The target is an archaeal protein containing the N-terminal cofactor-binding domain of a thiamine pyrophosphate enzyme. The site is a largely helical, mostly nonpolar surface with charged residues at its margins.

Target sequence: MNKLDLTDYDIIVGVPCSKFKNILDYSNCIIVTREDEGVALAVGAYLSGKKPLVFVQSSGFMNTLDILTSLCKPYGIKIPLLISLRTKPEHHEFCGMITEDLLKLLRLVEGKDYFLVRE

Starting minibinder sequence: GKDKKSLIYVTAIKYMFRFARYLYSKLNDDDDDDDDDDDDDYDFAAAMEKLEEKFQNIDWDDEEALEKLMDEVKKFLQKLLDAIKKQ

Here is the predicted structure of the unmutated complex.
């Protein structure tokens, strides 16, 4: 499993979350208001030959499922994701589990296709 | 698949234009861009409109034409990215 190295990415785009404060420098990121728009911008960057990274929290990851399943997966477009998970309290653990189950169903590989920020 | 290529190209071109519109808005945020680069002025707005008009008028079943247009938009996007980098 590969460790996240931000210097690998030409374009870093997403929706801020407090869990990213010690990982990302937002002044060097594209900030969007909707997570699916972040993936859409990243797709455009990818198609133009750039390496994008998209950051979202687990609830925002749900917002990206349409574009991931209808565009990215069918057309072989690989957009790396940085996803923050909540694990507390108990209902947040279920949300985190749904996220990981969905990543498995999408056959995405941790350290390659996505990176998780756990509590 | 047989008709998947035209759908792929149409979809890709749409997302590439979305990114192009975003990049153009970033280039246009600079208010001091009045006549600094008059040596080789490239009119990004006009070029983007021409490409968008081409896309609107193209036969979406014509894979060869769509592939060519996608290449044109990709080159345009690279120009936009290069221009933003110089800011």
């Amino acid at each position: 499993m590969n460790k996240l190295d931000l210097t690998d990415y030409d374009i870093i785009v997403g929706v801020p979350c407090s869990k990213f404060k010690n990982i990302l420098d937002y002044s060097n990121c594209i900030i969007v208001t909707r997570e699916d728009e972040g993936v859409a911008l990243a797709v455009g960057a990818y198609l133009s030959g750039k390496k994008p990274l998209v950051f979202v929290q687990s609830s925002g990851f749900m917002n990206t499922l349409d574009i991931l399943t209808s565009l990215c997966k069918p057309y072989g477009i690989k957009i790396p994701l940085l996803i923050s998970l909540r694990t507390k309290p108990e209902h947040h653990e279920f949300c985190g589990m749904i996220t990981e189950d969905l990543l498995k169903l999408l056959r995405l590989v941790e350290g390659k296709d996505y990176f998780l920020v756990r509590e | 698949g047989k008709d998947k290529k035209s759908l792929i190209y149409v979809t890709a071109i749409k997302y590439m234009f979305r990114f192009a519109r975003y990049l153009y808005s970033k280039l246009n945020d600079d208010d001091d861009d009045d006549d600094d680069d008059d040596d080789d002025d490239y009119d990004f707005a006009a070029a983007m409109e021409k490409l968008e008009e081409k896309f609107q008028n193209i036969d979406w079943d014509d894979e060869e034409a769509l592939e060519k247009l996608m290449d044109e938009v990709k080159k345009f996007l690279q120009k936009l990215l290069d221009a933003i980098k110089k800011q």

At the outset, the binder's helix 1 sets Ile8, Tyr15, Met16, Arg18, Phe19 and Tyr22 against the target, and helix 3 adds Lys74, Leu77 and Leu81. All structures and binding effects here are predicted from computer models, not measured. Each candidate carries substitutions in the binder and is compared with the working design, the best so far.

## Candidate 1: positions 7 and 74

Put simply, changing leucine 7 to methionine and lysine 74 to glutamate is predicted to make the binder stick less tightly. In helix 1, Leu7 grazes target Tyr75, while Lys74 rests on target Ser48. The variant has no reliable pose, and the substitutions' effects cannot be separated.

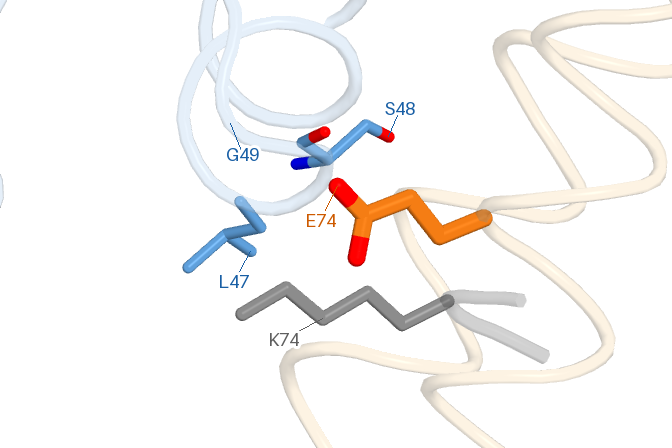
Lysine 74 to glutamate near target Leu47, Ser48 and Gly49, with the old side chain gray, the new one orange and target residues blue. Throughout, dashed lines are the polar contacts of just the one model drawn; the discussion ignores those that don't recur across predictions.

## Candidate 2: position 74

The lysine 74 to isoleucine variant shows poorer predicted binding, with no dependable placement on the target. A branched, nonpolar side chain may fit beside target Ser48 less easily than flexible lysine.

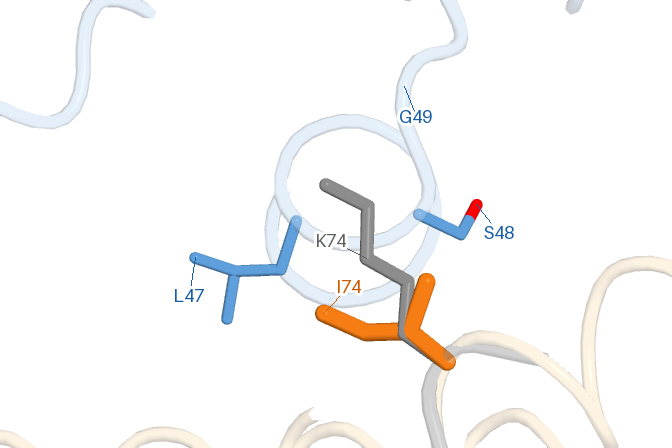
Lysine 74 to isoleucine, overlaid on the earlier pose, near target Leu47, Ser48 and Gly49.

## Candidate 3: positions 15 and 16

For predicted binding, changing tyrosine 15 to arginine and methionine 16 to glutamate is detrimental. Tyr15 covers target Ala40, Val43, Ile67 and Leu71, and Met16 lies against target Leu47. No convincing pose emerges, plausibly because burying charges against nonpolar residues costs them their favorable interactions with water.

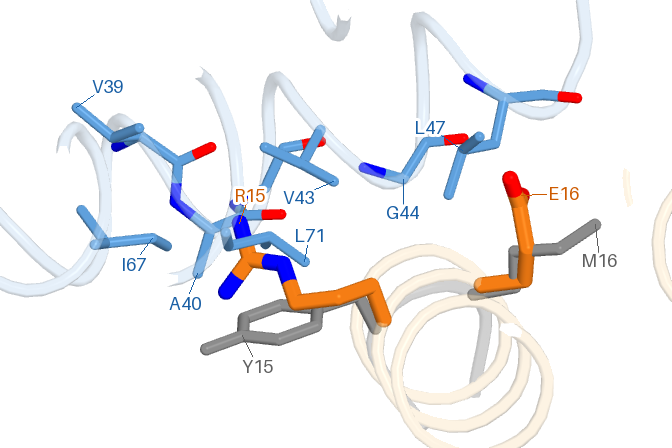
Tyrosine 15 to arginine and methionine 16 to glutamate, overlaid on the earlier pose, near target Ala40, Val43, Leu47, Ile67 and Leu71.

## Candidate 4: position 18

Under the substitution of arginine 18 to tyrosine, predicted affinity hardly moves. A salt bridge to target Glu37 becomes a hydrogen bond, and the ring keeps contact with target Ala40 while adding Leu41. The gains and losses may cancel, and the working design retains arginine.

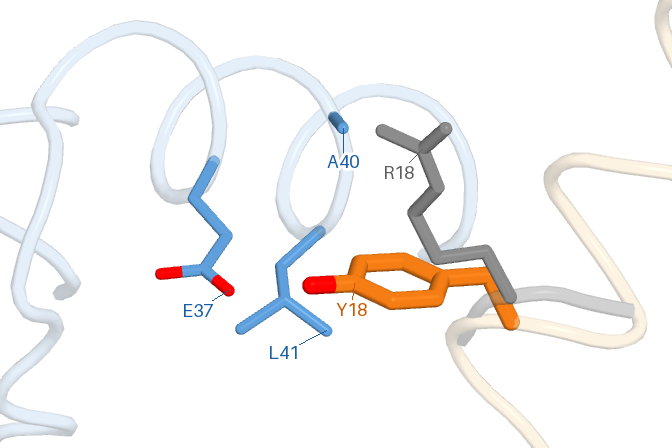
Arginine 18 to tyrosine beside target Glu37, Ala40 and Leu41.

## Candidate 5: positions 46 and 78

Changing alanine 46 to lysine and glutamine 78 to aspartate appears to improve modelled binding. Position 46, in helix 2, makes no lasting target contact either way. In helix 3, Gln78 only brushes target Ser48 and Lys50, whereas negatively charged Asp78 forms a salt bridge with Lys50. That bridge is a plausible contributor, though neither substitution is tested alone. Both enter the working design.

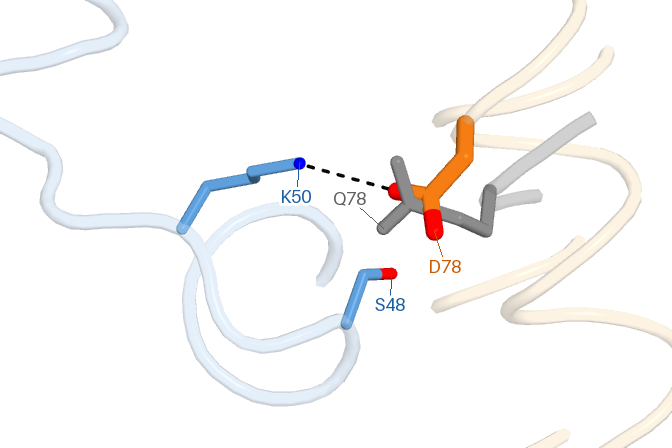
Glutamine 78 to aspartate beside target Ser48 and Lys50.

## Candidate 6: position 74

With lysine 74 changed to methionine, the predicted hold on the target loosens greatly. Methionine is flexible like lysine, so branching alone cannot account for the trouble beside target Ser48. Without a trustworthy pose, the contacts offer no explanation.

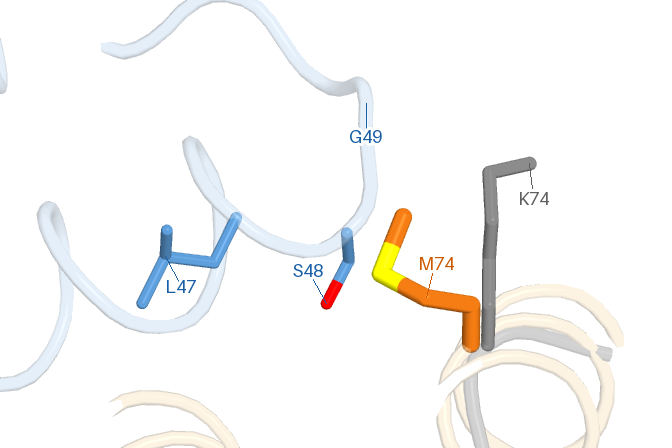
Lysine 74 to methionine, overlaid on the earlier pose, near target Leu47, Ser48 and Gly49.

## Candidate 7: positions 8 and 19

Changing isoleucine 8 to methionine and phenylalanine 19 to isoleucine is predicted to make the binder stick far less tightly. Ile8 touches target Tyr75, and Phe19 spreads over target Ile11, Leu41, Gly44 and Ala45. The pose becomes uncertain. Glycine and alanine let a flat ring approach the helix closely, a fit isoleucine may not reproduce.

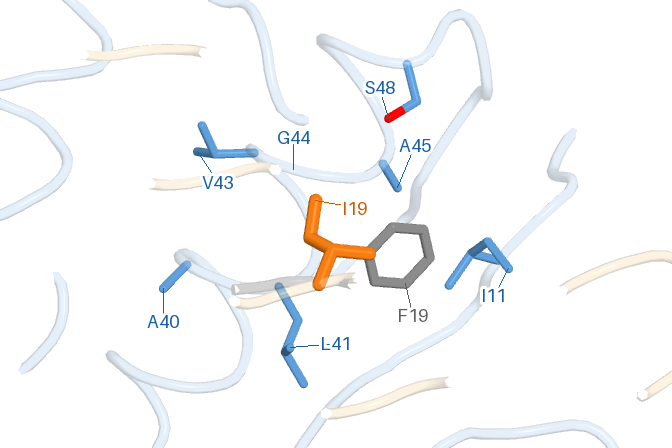
Phenylalanine 19 to isoleucine, overlaid on the earlier pose, near target Ile11, Leu41, Gly44 and Ala45.

## Candidate 8: positions 19 and 81

The variant with phenylalanine 19 to isoleucine and leucine 81 to isoleucine shows much poorer predicted binding and no reliable pose. Leu81 ordinarily leans on target Lys50. Losing the Phe19 ring is common to this candidate and the previous one, which implicates it without isolating it.

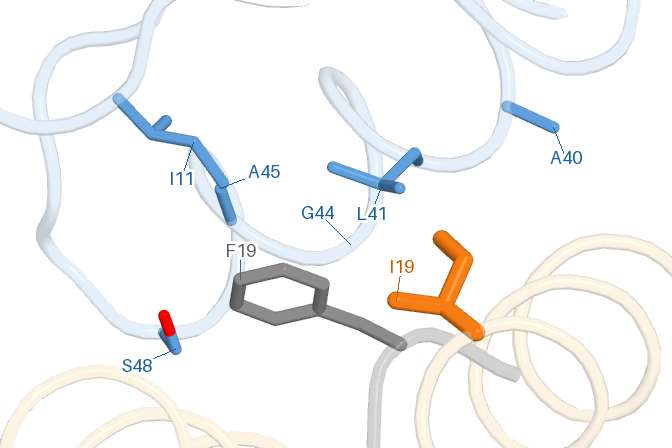
Phenylalanine 19 to isoleucine near target Ile11, Leu41, Gly44 and Ala45.

## Candidate 9: positions 17 and 22

For predicted binding, changing phenylalanine 17 to leucine and tyrosine 22 to glycine is strongly detrimental. Phe17 has no stable target contact, but Tyr22 covers target Ile30 and Leu41. Glycine removes that ring and tends to destabilize helices, which could explain why no clear pose is found, although position 17 may contribute.

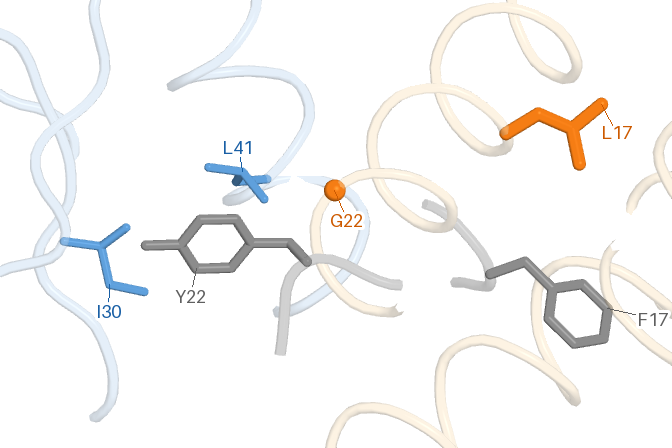
Tyrosine 22 to glycine and phenylalanine 17 to leucine, with target Ile30 and Leu41.

## Candidate 10: positions 15 and 81

Under the substitutions tyrosine 15 to phenylalanine and leucine 81 to lysine, predicted affinity falls steeply and the pose is unresolved. Position 15 loses only its hydroxyl, while position 81 puts a positive charge where leucine meets target Lys50. Repulsion is plausible, but the hydroxyl may matter too.

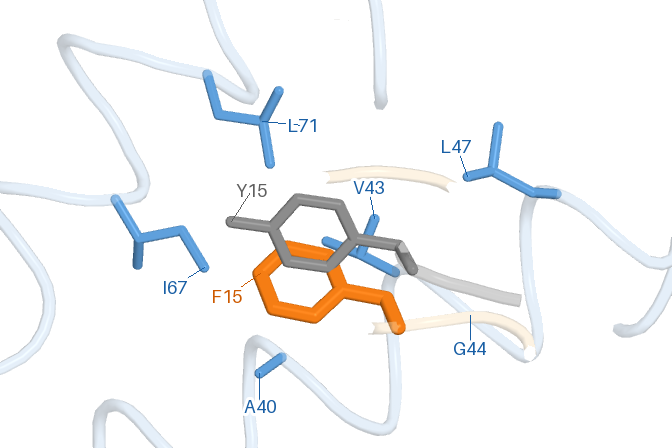
Tyrosine 15 to phenylalanine near target Ala40, Val43, Ile67 and Leu71.

## Candidate 11: position 15

Changing tyrosine 15 to methionine appears to impair modelled binding, leaving no dependable pose. This lone substitution suggests that nonpolar character is not enough for the patch around target Val43 and Leu71, which seems to suit tyrosine's particular shape.

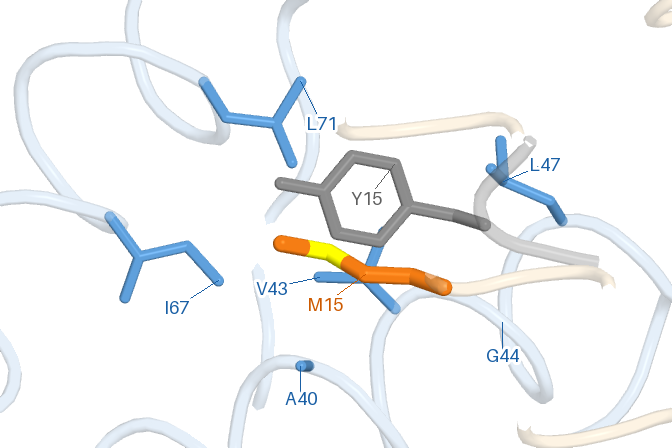
Tyrosine 15 to methionine near target Ala40, Val43, Ile67 and Leu71.

## Candidate 12: positions 12 and 77

With alanine 12 changed to serine and leucine 77 to isoleucine, the predicted hold tightens greatly. In helix 1, Ser12 keeps alanine's contact with target Leu47. Ile77 sits against target Ser48, which Leu77 by now only skims, while binder Phe19 loses contact with target Leu41. Helix 3 may be better seated, but these modest shifts do not fully explain the gain. Both substitutions are carried forward.

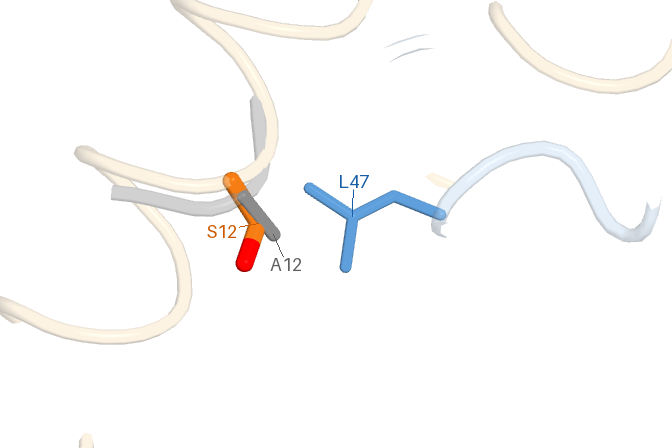
Alanine 12 to serine beside target Leu47.

## Candidate 13: positions 8 and 15

Put simply, changing isoleucine 8 to valine and tyrosine 15 to alanine is predicted to make the binder stick much less tightly. Val8 still meets target Tyr75. Ala15, however, only grazes target Val43, Gly44 and Leu47, where tyrosine pressed on Ala40, Val43 and Leu71. The vacated space is the likelier cause.

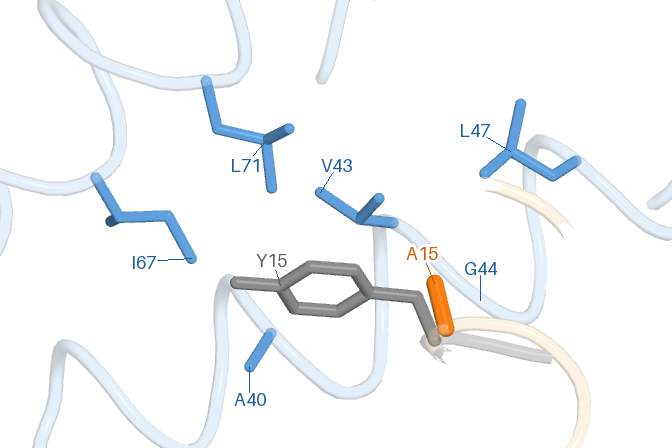
Tyrosine 15 to alanine near target Ala40, Val43, Gly44, Leu47 and Leu71.

## Candidate 14: position 7

The leucine 7 to phenylalanine variant shows essentially unchanged predicted binding. The ring turns a glancing touch on target Tyr75 into firmer packing, but added contact does not guarantee a gain. Leucine stays.

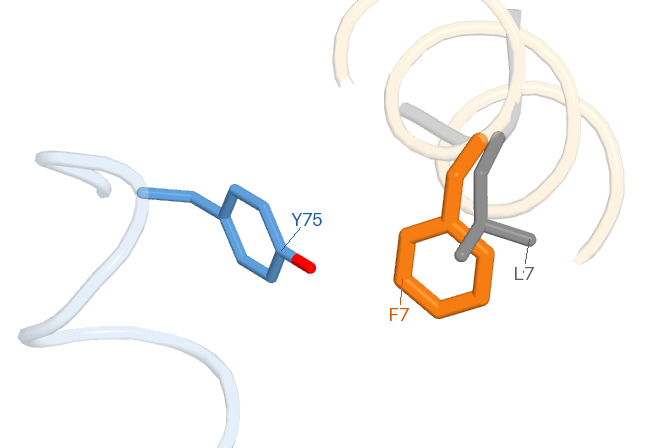
Leucine 7 to phenylalanine beside target Tyr75.

## Candidate 15: positions 78 and 81

For predicted binding, changing aspartate 78 to glutamate and leucine 81 to alanine is detrimental. Glu78 keeps the charge but loses the salt bridge to target Lys50, and Ala81 scarcely reaches that lysine. Side-chain length seems to matter here, though either change could be responsible.

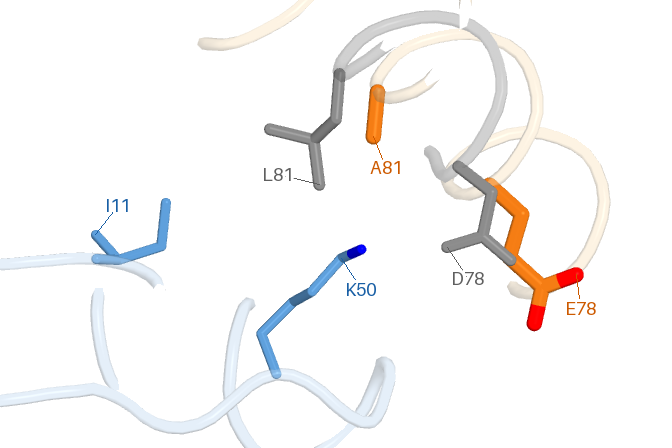
Leucine 81 to alanine and aspartate 78 to glutamate, with target Ile11 and Lys50.

## Candidate 16: position 16

Under the substitution of methionine 16 to histidine, predicted affinity drops sharply, and no credible pose remains. A rigid, polar ring probably suits target Leu47 less well than a pliable, nonpolar chain, consistent with the earlier glutamate variant.

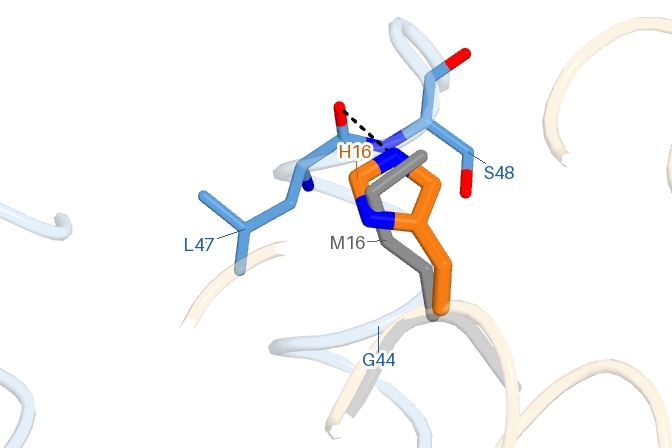
Methionine 16 to histidine near target Gly44, Leu47 and Ser48.

## Candidate 17: position 8

Changing isoleucine 8 to arginine appears to improve modelled binding. Arginine preserves the packing on target Tyr75 and adds a hydrogen bond to that residue's backbone. Its hydrocarbon stem and hydrogen-donating tip likely let it do both jobs. Arg8 joins the working design.

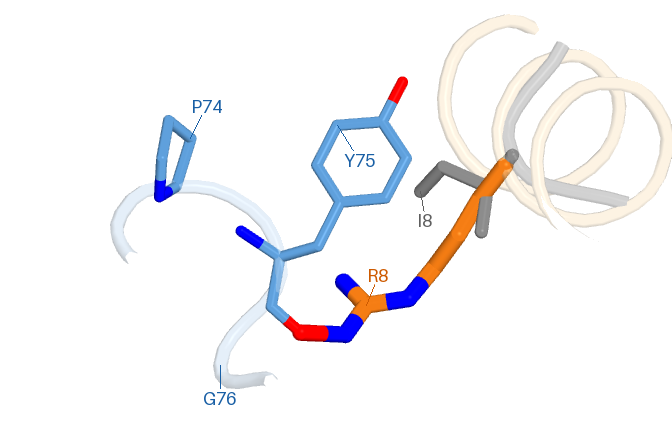
Isoleucine 8 to arginine beside target Pro74, Tyr75 and Gly76.

## Candidate 18: positions 15 and 81

With tyrosine 15 changed to asparagine and leucine 81 to alanine, the predicted hold loosens markedly and the pose is uncertain. Small, polar asparagine probably cannot cover target Ala40, Val43, Ile67 and Leu71, while alanine offers target Lys50 less surface.

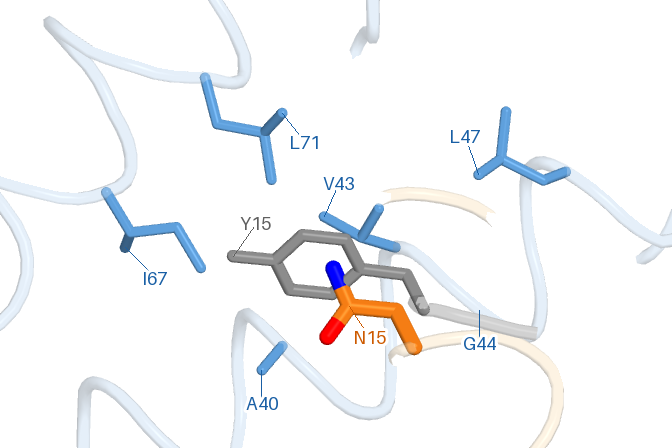
Tyrosine 15 to asparagine near target Ala40, Val43, Ile67 and Leu71.

## Candidate 19: positions 18 and 74

Changing arginine 18 to glutamate and lysine 74 to alanine is predicted to leave the binder sticking about as before. Arg18 now rests on target Ala40 without its original salt bridge, and Glu18 merely brushes target Leu41. Ala74 still contacts target Ser48, so lysine's charge seems dispensable in this setting. Neither substitution is kept.

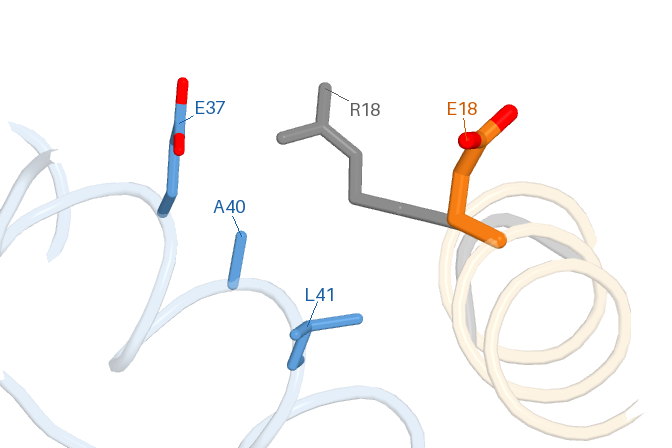
Arginine 18 to glutamate near target Glu37, Ala40 and Leu41.

## What the predictions favor

Candidate 17 is the best design overall, with a confidently modelled interface and far better predicted binding than the start. It carries Arg8, Ser12, Lys46, Ile77 and Asp78.

Final sequence: GKDKKSLRYVTSIKYMFRFARYLYSKLNDDDDDDDDDDDDDYDFAKAMEKLEEKFQNIDWDDEEALEKLMDEVKKFIDKLLDAIKKQ

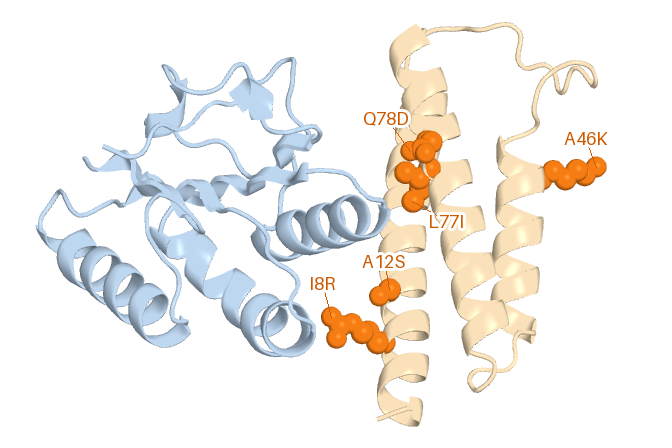
The final complex, with the target pale blue, the binder pale orange and side chains that differ from the start as orange spheres.

On binder helix 1, the predictions favor aromatic rings over the target's nonpolar surface: Tyr15 on Ala40, Val43, Ile67 and Leu71, Phe19 on Ile11, Gly44 and Ala45, and Tyr22 on Ile30 and Leu41. The evidence for positions 19 and 22 comes only from paired substitutions. Target Leu47 suits flexible, nonpolar Met16 alongside small Ser12, and target Tyr75 suits Arg8, which both packs and hydrogen-bonds. Positions 7 and 18 tolerate the alternatives in candidates 4, 14 and 19.

On helix 3, the favored arrangement places Ile77 against target Ser48, with short, acidic Asp78 and nonpolar Leu81 at target Lys50. Lysine, or possibly alanine, serves at position 74. The predictions argue against isoleucine or methionine there, polar replacements for Met16, trimming Leu81 or making it positive, and giving up the aromatic rings, most consistently that of Tyr15.